# Designing a minibinder for 5-formyltetrahydrofolate cyclo-ligase

The target is 5-formyltetrahydrofolate cyclo-ligase from *Dichelobacter nodosus*.

Target sequence: MIDVRNTRKEVRAKRAAICGAVRATKSQQASQFILEFMQQIEPVEEIGLFLSIAEEIDTHYLIETLFQRQKKLFLPIVTAKGAALQWRAYYQGETLNNGALNIPVPAPKNDAPDRQNPPKMVVAPLVAYDACGHRIGMGGGFYDRSFAGKVRGQAPYLIGMAYACQEIPLFTAERWDIPLDALGNENGLIQFK

Starting binder sequence: MSKKEQEVEEFLSAEEEDDDDRDLLYELAAILMTKHGVKYDVTELDDLSFEELKEQIRKYAKQ

Predicted structure:
């Protein structure tokens, strides 16, 4: 049994130590492995992903490359505690608005309404992961609710993006926790079975 | 109380002191601090009390 709170504290400290040029390099390396994986599996036009906080691996290179490949990007929107995420279109160069609780979000789009069903491919943040694709998320259970009923290896695909230092020893996940299909870090891509 | 202030207080009053709700408050505070360009020490933020985390959110969510 792991102490989830203590594990989150320990791993957050490890990832926060990665900053500056080292963060940029590791973030680009992880992005490249994820992009290669995306090309190998079923072609998708719509991709959900996230905007990094300061201590997270940086999705900037991934986002810009996907825009260059003319992919349609979606960001997760929290609407209420206990709800599944909504997915909102994010356009290249868009200035973010202040959403609920002053959280930055893209503007709603009439021609691409928010939707609850995730895009067929989603790159997700996490605090920790293990060798079997179990993850410790940010809290609130939003990804688990949004992907309820998901079958590993089938769309919607759930791909973690994280540093190698965020790996922890194998642990027993809760039965409602949704595992990853794959994880990209600076050292490579791990595909879970 | 303004509409924005009421929204924040309603959200914060619904949070219970458990590991999952605390981590959600951490994440919200980190998002808001990142938005405002505020550097934060992860260990200090992780060590804040439940009420201290709520105060960080109040500070930035009510602009």
């Amino acid at each position: 049994m792991i102490d989830v709170r203590n594990t989150r504290k320990e791993v957050r400290a490890k990832r926060a130590a990665i900053c500056g040029a080292v963060r940029a390099t590791k973030s680009q390396q992880a992005s490249q492995f994820i992009l290669e994986f995306m090309q190998q599996i079923e072609p998708v036009e719509e991709i959900g992903l996230f905007l990094s906080i300061a201590e997270e691996i940086d999705t900037h290179y991934l986002i810009e490359t996907l825009f260059q490949r003319q992919k349609k990007l979606f960001l997760p929107i929290v609407t209420a505690k206990g709800a599944a995420l909504q997915w909102r279109a994010y356009y290249q160069g868009e200035t973010l608005n202040n959403g609920a609780l002053n959280i930055p979000v893209p503007a709603p789009k009439n021609d691409a309404p928010d939707r609850q069903n995730p895009p067929k491919m989603v790159v997700a943040p996490l605090v920790a992961y293990d060798a079997c694709g179990h993850r410790i998320g940010m809290g609130g259970g939003f990804y688990d609710r949004s992907f309820a009923g998901k079958v590993r290896g089938q769309a919607p695909y759930l791909i973690g993006m994280a540093y190698a230092c965020q790996e922890i020893p194998l642990f027993t996940a809760e039965r409602w926790d949704i595992p990853l299909d794959a994880l990209g870090n600076e050292n490579g891509l791990i595909q879970f079975k | 109380m303004s509409k924005k202030e009421q929204e924040v207080e309603e959200f914060l009053s619904a949070e219970e002191e458990d590991d999952d709700d605390r981590d959600l408050l951490y994440e919200l505070a980190a998002i808001l601090m990142t938005k405002h360009g505020v550097k934060y020490d992860v260990t200090e933020l992780d060590d804040l009390s439940f009420e201290e985390l709520k105060e960080q959110i109040r500070k930035y969510a009510k602009q």

All structures and outcomes here are computed predictions, not laboratory measurements.

## Step 1: Arg22 to Glu, Ala30 to Trp and Leu32 to Tyr

In the binder's second helix, Arg22 lies against the target's like-charged Arg5, Ala30 grazes its Ile53 and Glu55, and Leu32 meets its Asn102 and Ile103. For this binder, the combined changes are predicted to hinder binding severely, so the starting design remains the running best.

No reliable bound structure emerges. Bulky rings at positions 30 and 32 may crowd the interface, but no single change can be blamed.

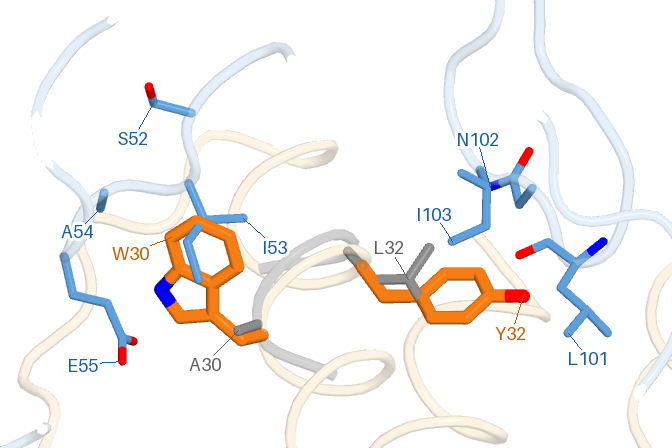
Leu32 to Tyr and Ala30 to Trp are overlaid on the earlier pose, with old side chains gray, new ones orange, and target residues including Ile53, Glu55, Asn102 and Ile103 blue. These views use one predicted model apiece and draw its polar contacts as dashes; some don't hold up in repeat predictions, and the text doesn't count them.

## Step 2: Glu15 to Ile

Glu15, in a binder loop, rests against target Lys81 and forms a salt bridge with it. Relative to the running best, isoleucine seems to favor complex formation in the prediction, and it is carried forward.

Ile15 still touches Lys81, while binder Phe11 gains contact with that lysine and binder Val8 with target Leu101. Nonpolar packing along the lysine's hydrocarbon stem may be worth more here than the charge pair.

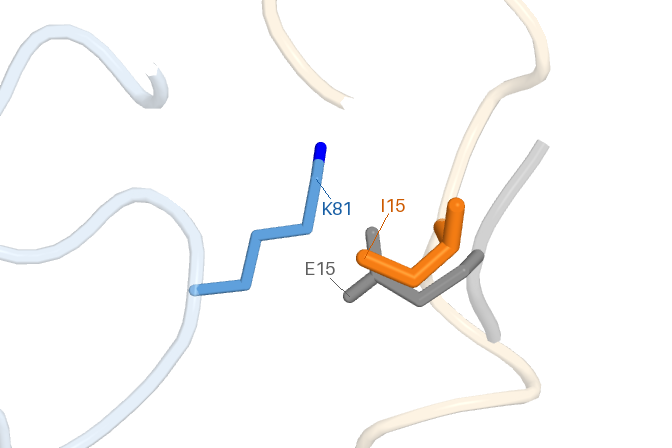
Glu15 to Ile is shown beside target Lys81.

## Step 3: Phe11 to Leu

Phe11, in the binder's first helix, lies against target Lys81 and Leu101. Taken alone, the leucine variant may well bind less tightly than the running best, according to the prediction, and is dropped.

Leu11 keeps Leu101 but trades Lys81 for target Val78, Thr79 and Ala80. Binder Asp19 and Asp20 pair with target Arg8, while Asp20 leaves target Gly139 and Gly140, and binder Asp21 loses its salt bridge to Lys81. The smaller side chain apparently lets the binder settle differently.

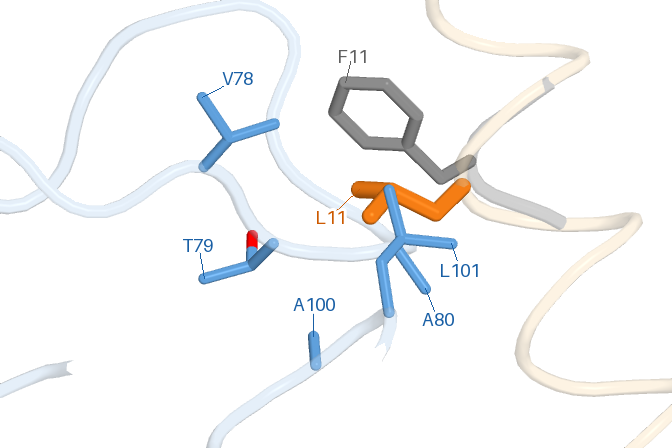
Phe11 to Leu is shown near target Val78, Thr79, Ala80 and Leu101, with the old binder overlaid on the new pose.

## Step 4: Tyr26 to Glu

Tyr26, in the binder's second helix, packs against target Arg12 and Glu55 and hydrogen-bonds to the latter. For this binder, glutamate is predicted to hinder binding, so tyrosine stays.

Glu26 forms a salt bridge with Arg12 but gives up Glu55. Tyrosine probably suits this mixed-charge patch because it can engage both partners, whereas a carboxylate attracts one and repels the other.

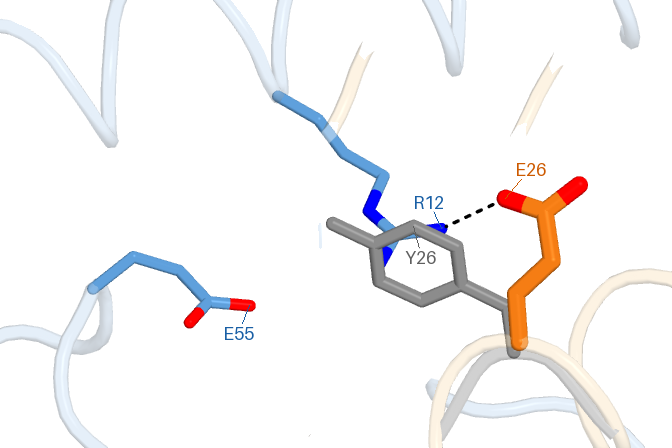
Tyr26 to Glu is shown with target Arg12 and Glu55.

## Step 5: Asp20 to Leu, Tyr26 to Gly and Leu48 to Tyr

Binder Asp20 touches target Gly139 and hydrogen-bonds to the neighboring Gly140 backbone. Binder Tyr26 engages target Arg12 and Glu55, while Leu48, in a binder loop, has no steady target partner. Relative to the running best, these changes seem to strongly disfavor the modelled complex and are discarded.

The variant cannot be placed on the target with confidence. Lost hydrogen bonds and a helix loosened by glycine are plausible causes, though the effects cannot be separated.

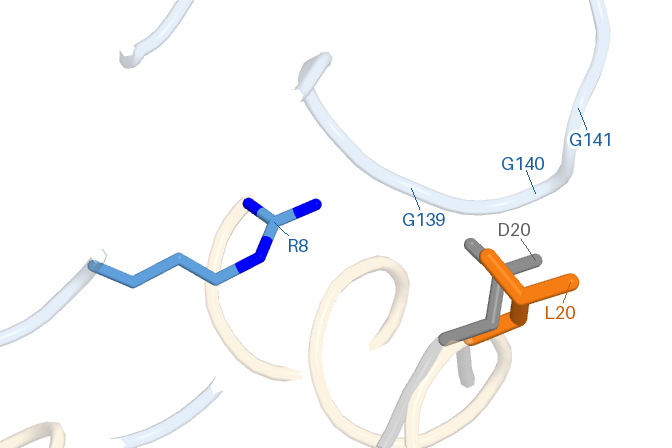
Asp20 to Leu is shown with target Arg8, Gly139, Gly140 and Gly141.

## Step 6: Glu27 to His

Glu27, in the binder's second helix, touches target Met138 and sits near the negative charge of target Glu56. The prediction suggests that the histidine variant may well bind more tightly, and it becomes the running best.

His27 keeps Met138 and adds target Ile53, while binder Ile31 reaches target Pro104. A largely neutral ring likely relieves the repulsion and offers a better packing surface.

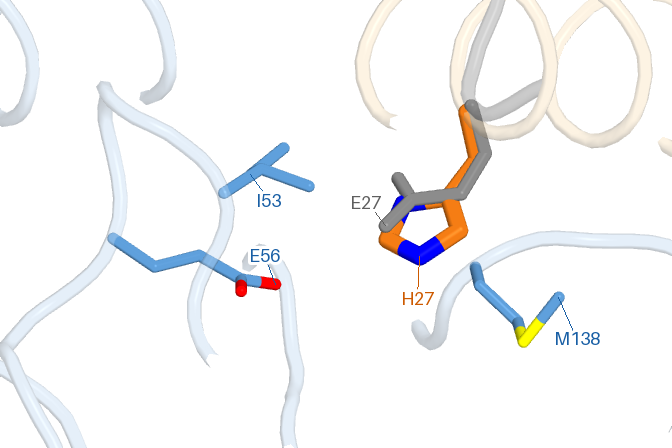
Glu27 to His is shown among target Ile53, Glu56 and Met138.

## Step 7: Asp46 to Ser

Asp46, in the binder's third helix, touches target Lys9 and forms a salt bridge with target Arg12. For this binder, serine is predicted to be roughly binding-neutral, and aspartate stays.

Ser46 keeps the Lys9 contact without the salt bridge, suggesting that this charge pair contributes little overall.

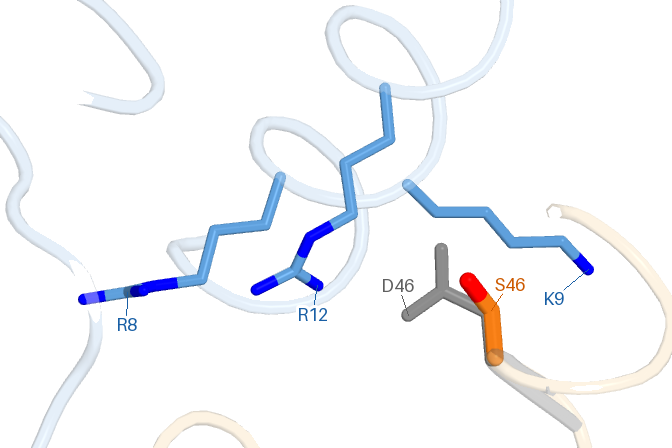
Asp46 to Ser is shown near target Arg8, Lys9 and Arg12.

## Step 8: Phe11 to Met and Leu53 to Phe

Binder Phe11 now contacts target Ala80, Lys81 and Leu101. Leu53, in the binder's fourth helix, makes no lasting target contact. Relative to the running best, the pair is computed to strongly disfavor complex formation and is not kept.

Met11 only brushes Leu101. Binder Val8 loses that leucine, and binder Glu7 shifts toward target Asn98 and Asn102. Losing the ring may unseat the first helix, but Phe53 could also disturb the binder's own packing.

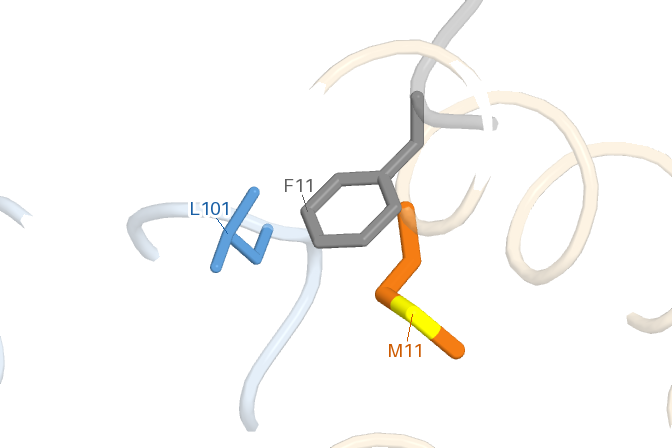
Phe11 to Met is shown beside target Leu101, with the old binder overlaid on the new pose.

## Step 9: Phe11 to Leu, Leu32 to Phe and Lys35 to Ser

On the binder, Phe11 meets the target's Ala80, Lys81 and Leu101, and Leu32 its Asn102 and Ile103. Binder Lys35 hydrogen-bonds to target Asn98 and Asn102 and touches Pro104. As modelled, this variant may well bind less tightly than the running best, which stands.

Leu11 retains only Leu101, Phe32 adds contact with that same residue, and Ser35 keeps only Pro104. Leu11 was already unfavorable by itself, so it may account for the decline.

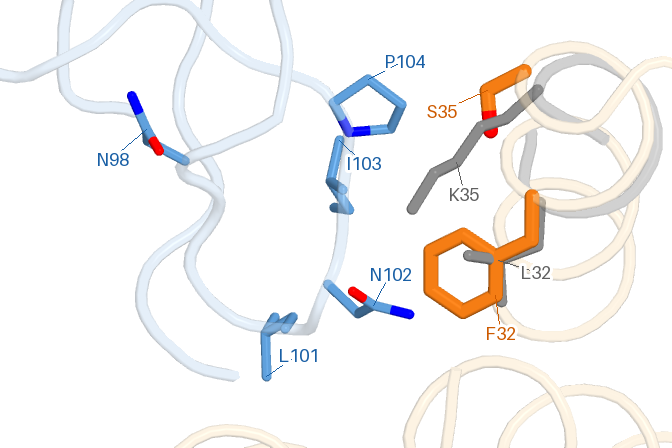
Leu32 to Phe and Lys35 to Ser are shown with target Asn98 and Leu101 through Pro104.

## Step 10: Phe11 to Ser

This change removes the binder ring that spans target Ala80, Lys81 and Leu101. For this binder, serine is predicted to hinder binding, so phenylalanine stays.

Ser11 touches Leu101 alone, and binder Glu7 loses its hold on target Ala100 and the Leu101 backbone. Since leucine also fell short, the site seems to prefer a broad aromatic surface over nonpolar character alone.

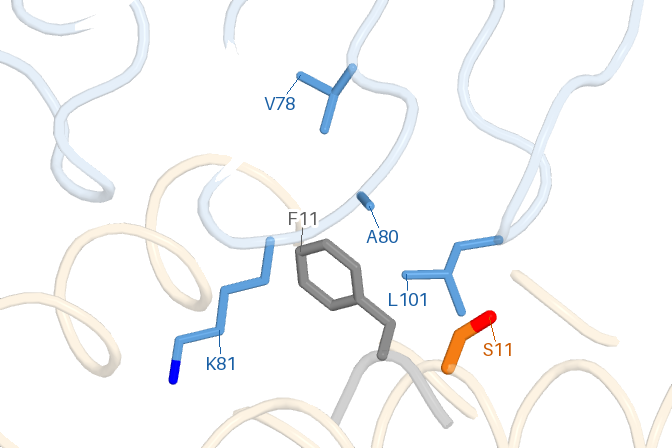
Phe11 to Ser is shown with target Val78, Ala80, Lys81 and Leu101.

## Step 11: Asp19 to Ser

Asp19, early in the binder's second helix, just grazes target Arg5. Relative to the running best, serine seems to leave predicted complex formation unaffected and is not adopted.

Ser19 hydrogen-bonds to target Arg8 through both side chain and backbone, while binder Ile31 loses target Pro104. The new bonds may do little more than replace bonds to water.

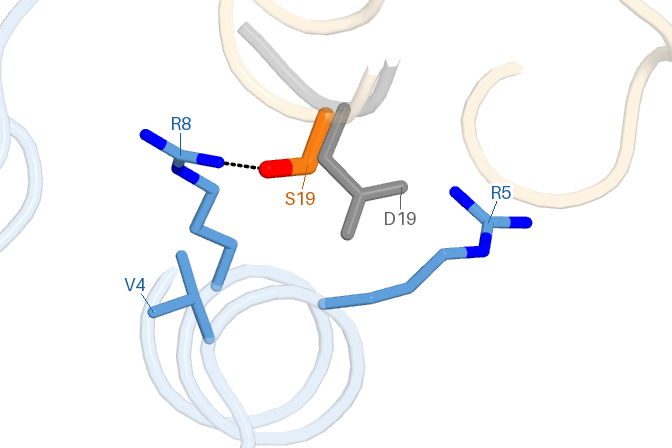
Asp19 to Ser is shown near target Val4, Arg5 and Arg8.

## Step 12: Asp23 to Ala and Lys62 to Leu

Asp23, in the binder's second helix, forms salt bridges with target Arg8 and Arg12. Lys62, in its fourth helix, has no steady target contact. In the prediction, this variant may well bind more tightly than the running best, and both changes are carried forward.

Ala23 still touches Arg8, which now pairs with binder Asp20, and the backbone of binder Ala61 hydrogen-bonds to target Asn102. Leu62 gains no target partner. Alanine may steady the helix while Asp20 takes over the charge pairing, but neither change can be credited alone.

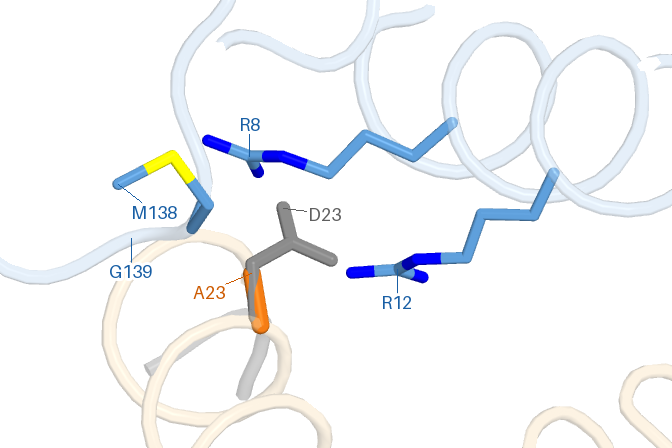
Asp23 to Ala is shown with target Arg8, Arg12, Met138 and Gly139.

## Step 13: Leu24 to Phe

Binder Leu24 lies against target Gly139, Gly140 and Phe142 and shares a backbone hydrogen bond with target Met138. For this binder, phenylalanine is computed to be about binding-neutral, so leucine stays.

Phe24 keeps all of these contacts except Gly140, and gains elsewhere come with losses. Either nonpolar side chain seems able to cover this surface.

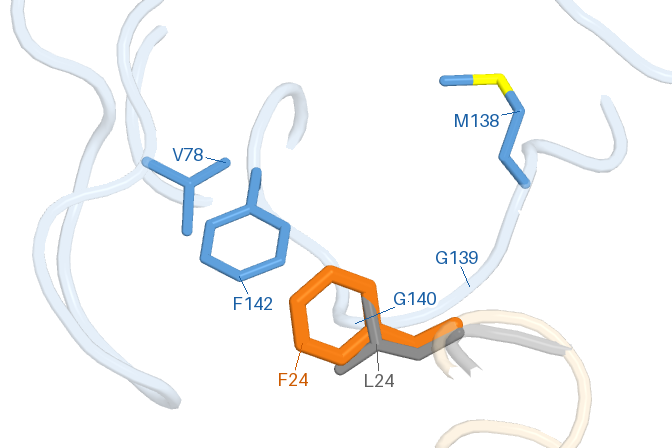
Leu24 to Phe is shown with target Met138, Gly139, Gly140 and Phe142.

## Step 14: Lys4 to Gln

Lys4, in the binder's first helix, only skims target Gly99 and Asn102. Relative to the running best, glutamine is expected to leave complex formation essentially unaffected and is not kept.

Gln4 makes no steady target contact, so the position is probably too peripheral to matter much.

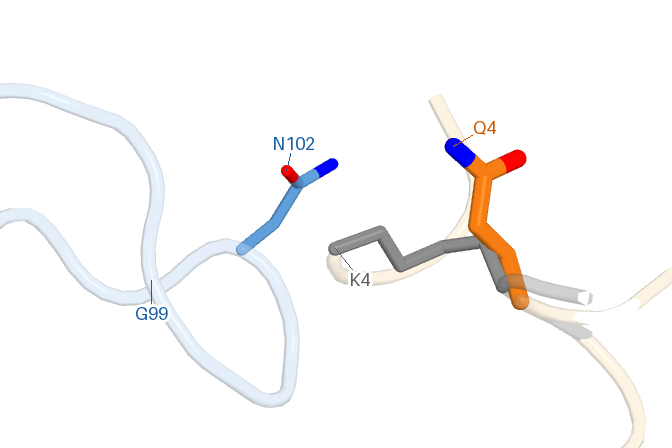
Lys4 to Gln is shown near target Gly99 and Asn102.

## Step 15: Ala14 to Ser, Leu28 to Ile and Lys35 to Phe

Binder Ala14 lightly touches target Lys81, and binder Leu28 brushes target Leu101 and Ile103. Binder Lys35 hydrogen-bonds to the target's Asn98 and Asn102 backbone and rests on its Pro104. As computed, this variant may well bind more tightly than the running best, and all three changes are carried forward.

The Ser14 backbone hydrogen-bonds to Lys81, Ile28 settles against Leu101, and Phe35 contacts target Leu51 and Pro104. Binder Thr34 also gains packing against target Ile53 and Ala54. Broader nonpolar contact plausibly outweighs the lysine's lost hydrogen bonds, although the credit belongs to the group.

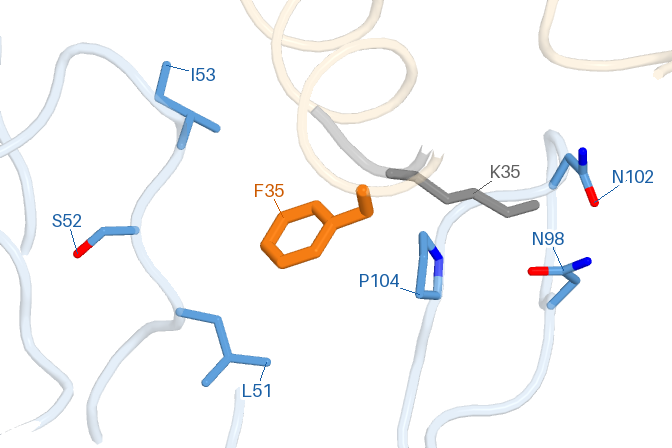
Lys35 to Phe is shown among target Leu51, Ile53, Asn98, Asn102 and Pro104.

## Step 16: Glu7 to Ser and Arg22 to Leu

Binder Glu7 touches target Ala100 and hydrogen-bonds to the adjacent Leu101 backbone, while binder Arg22 lies against target Arg5. For this binder, the pair is predicted to be roughly binding-neutral and is not adopted.

Ser7 loses steady contact, and Leu22 touches Arg5 without charge repulsion. A loss and a gain may cancel, or both may be unimportant.

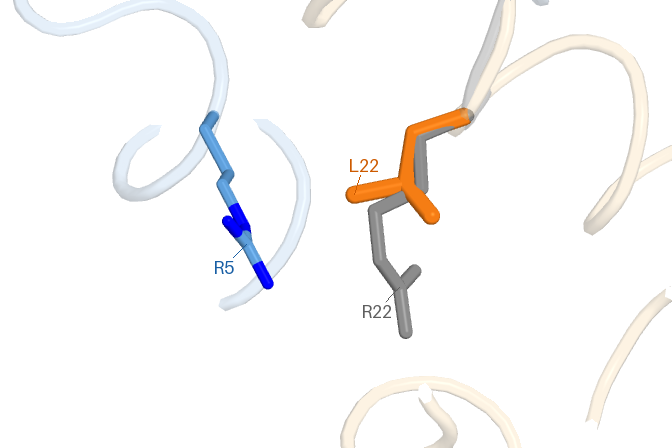
Arg22 to Leu is shown beside target Arg5.

## Step 17: Ala61 to Val

Ala61, in the binder's fourth helix, touches target Leu101. Relative to the running best, valine seems to leave modelled complex formation about the same, so alanine stays.

Val61 keeps that contact, but binder Ile28 loses Leu101 and binder His36 loses its hydrogen bonds to target Asn102. The extra bulk appears to be tolerated without benefit.

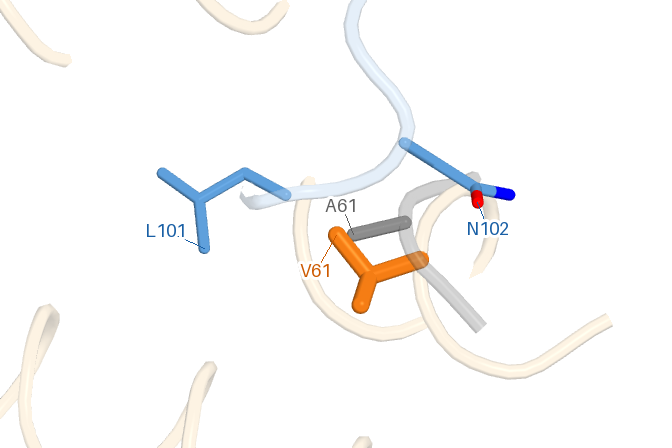
Ala61 to Val is shown with target Leu101 and Asn102.

## Step 18: Phe11 to Leu, Asp19 to Ser and Asp20 to Glu

Binder Phe11 now rests on target Leu101, and binder Asp19 on target Arg5. Binder Asp20 pairs with the target's Arg8, touches its Gly139 and hydrogen-bonds to its Gly140 backbone. The prediction suggests that this variant may well bind less tightly than the running best, and it is dropped.

Leu11 keeps Leu101, Ser19 only grazes Arg5 and Arg8, and Glu20 retains the salt bridge but loses the glycines. Glutamate may be too long for that loop, though Leu11 alone could explain the decline.

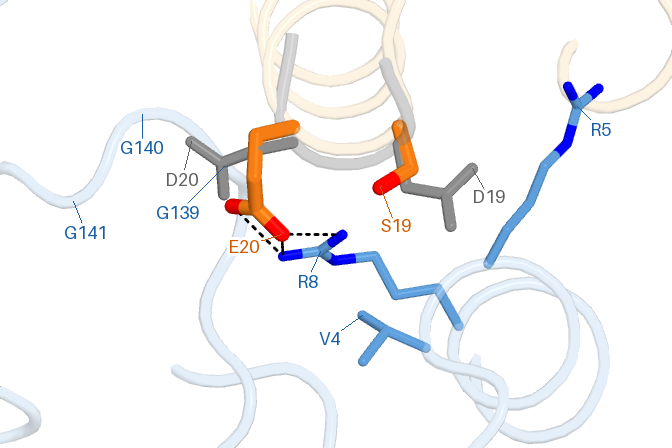
Asp20 to Glu and Asp19 to Ser are shown with target Arg5, Arg8 and Gly139 through Gly141.

## The final design

The overall best is the design from step 15, which is predicted to bind far better than the starting binder. It carries Ala14 to Ser, Glu15 to Ile, Asp23 to Ala, Glu27 to His, Leu28 to Ile, Lys35 to Phe and Lys62 to Leu.

Final binder sequence: MSKKEQEVEEFLSSIEEDDDDRALLYHIAAILMTFHGVKYDVTELDDLSFEELKEQIRKYALQ

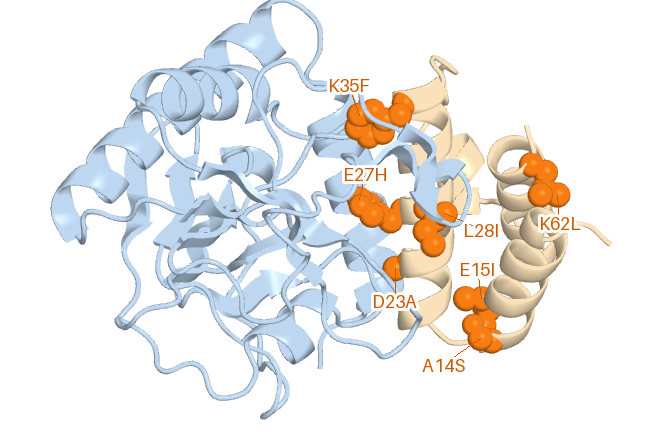
The whole final complex is shown with the target pale blue, the binder pale orange, and side chains that differ from the start as orange spheres.

## What this target wants from a binder

The predictions favor nonpolar packing supported by well-placed polar groups, with the binder's second helix carrying much of the interface. Single changes give the clearest evidence. They support binder Phe11 against target Leu101, binder Ile15 along target Lys81, binder Tyr26 across target Arg12 and Glu55, and histidine in place of an acid at binder position 27, near target Glu56.

Binder position 24 accepts leucine or phenylalanine over target Phe142. With less certainty, because the changes came in groups, the predictions favor a short acid at binder position 20 by the target's glycine loop, alanine at 23, isoleucine at 28, and an aromatic ring at 35 against target Leu51 and Pro104.

They argue against removing the binder's rings at 11 and 26, and more tentatively against adding bulky rings at 30 and 32 together. Salt bridges alone are a poor guide: those at binder positions 15, 23 and 46 appear dispensable, and a new one at 26 does not make up for the lost tyrosine in predicted binding.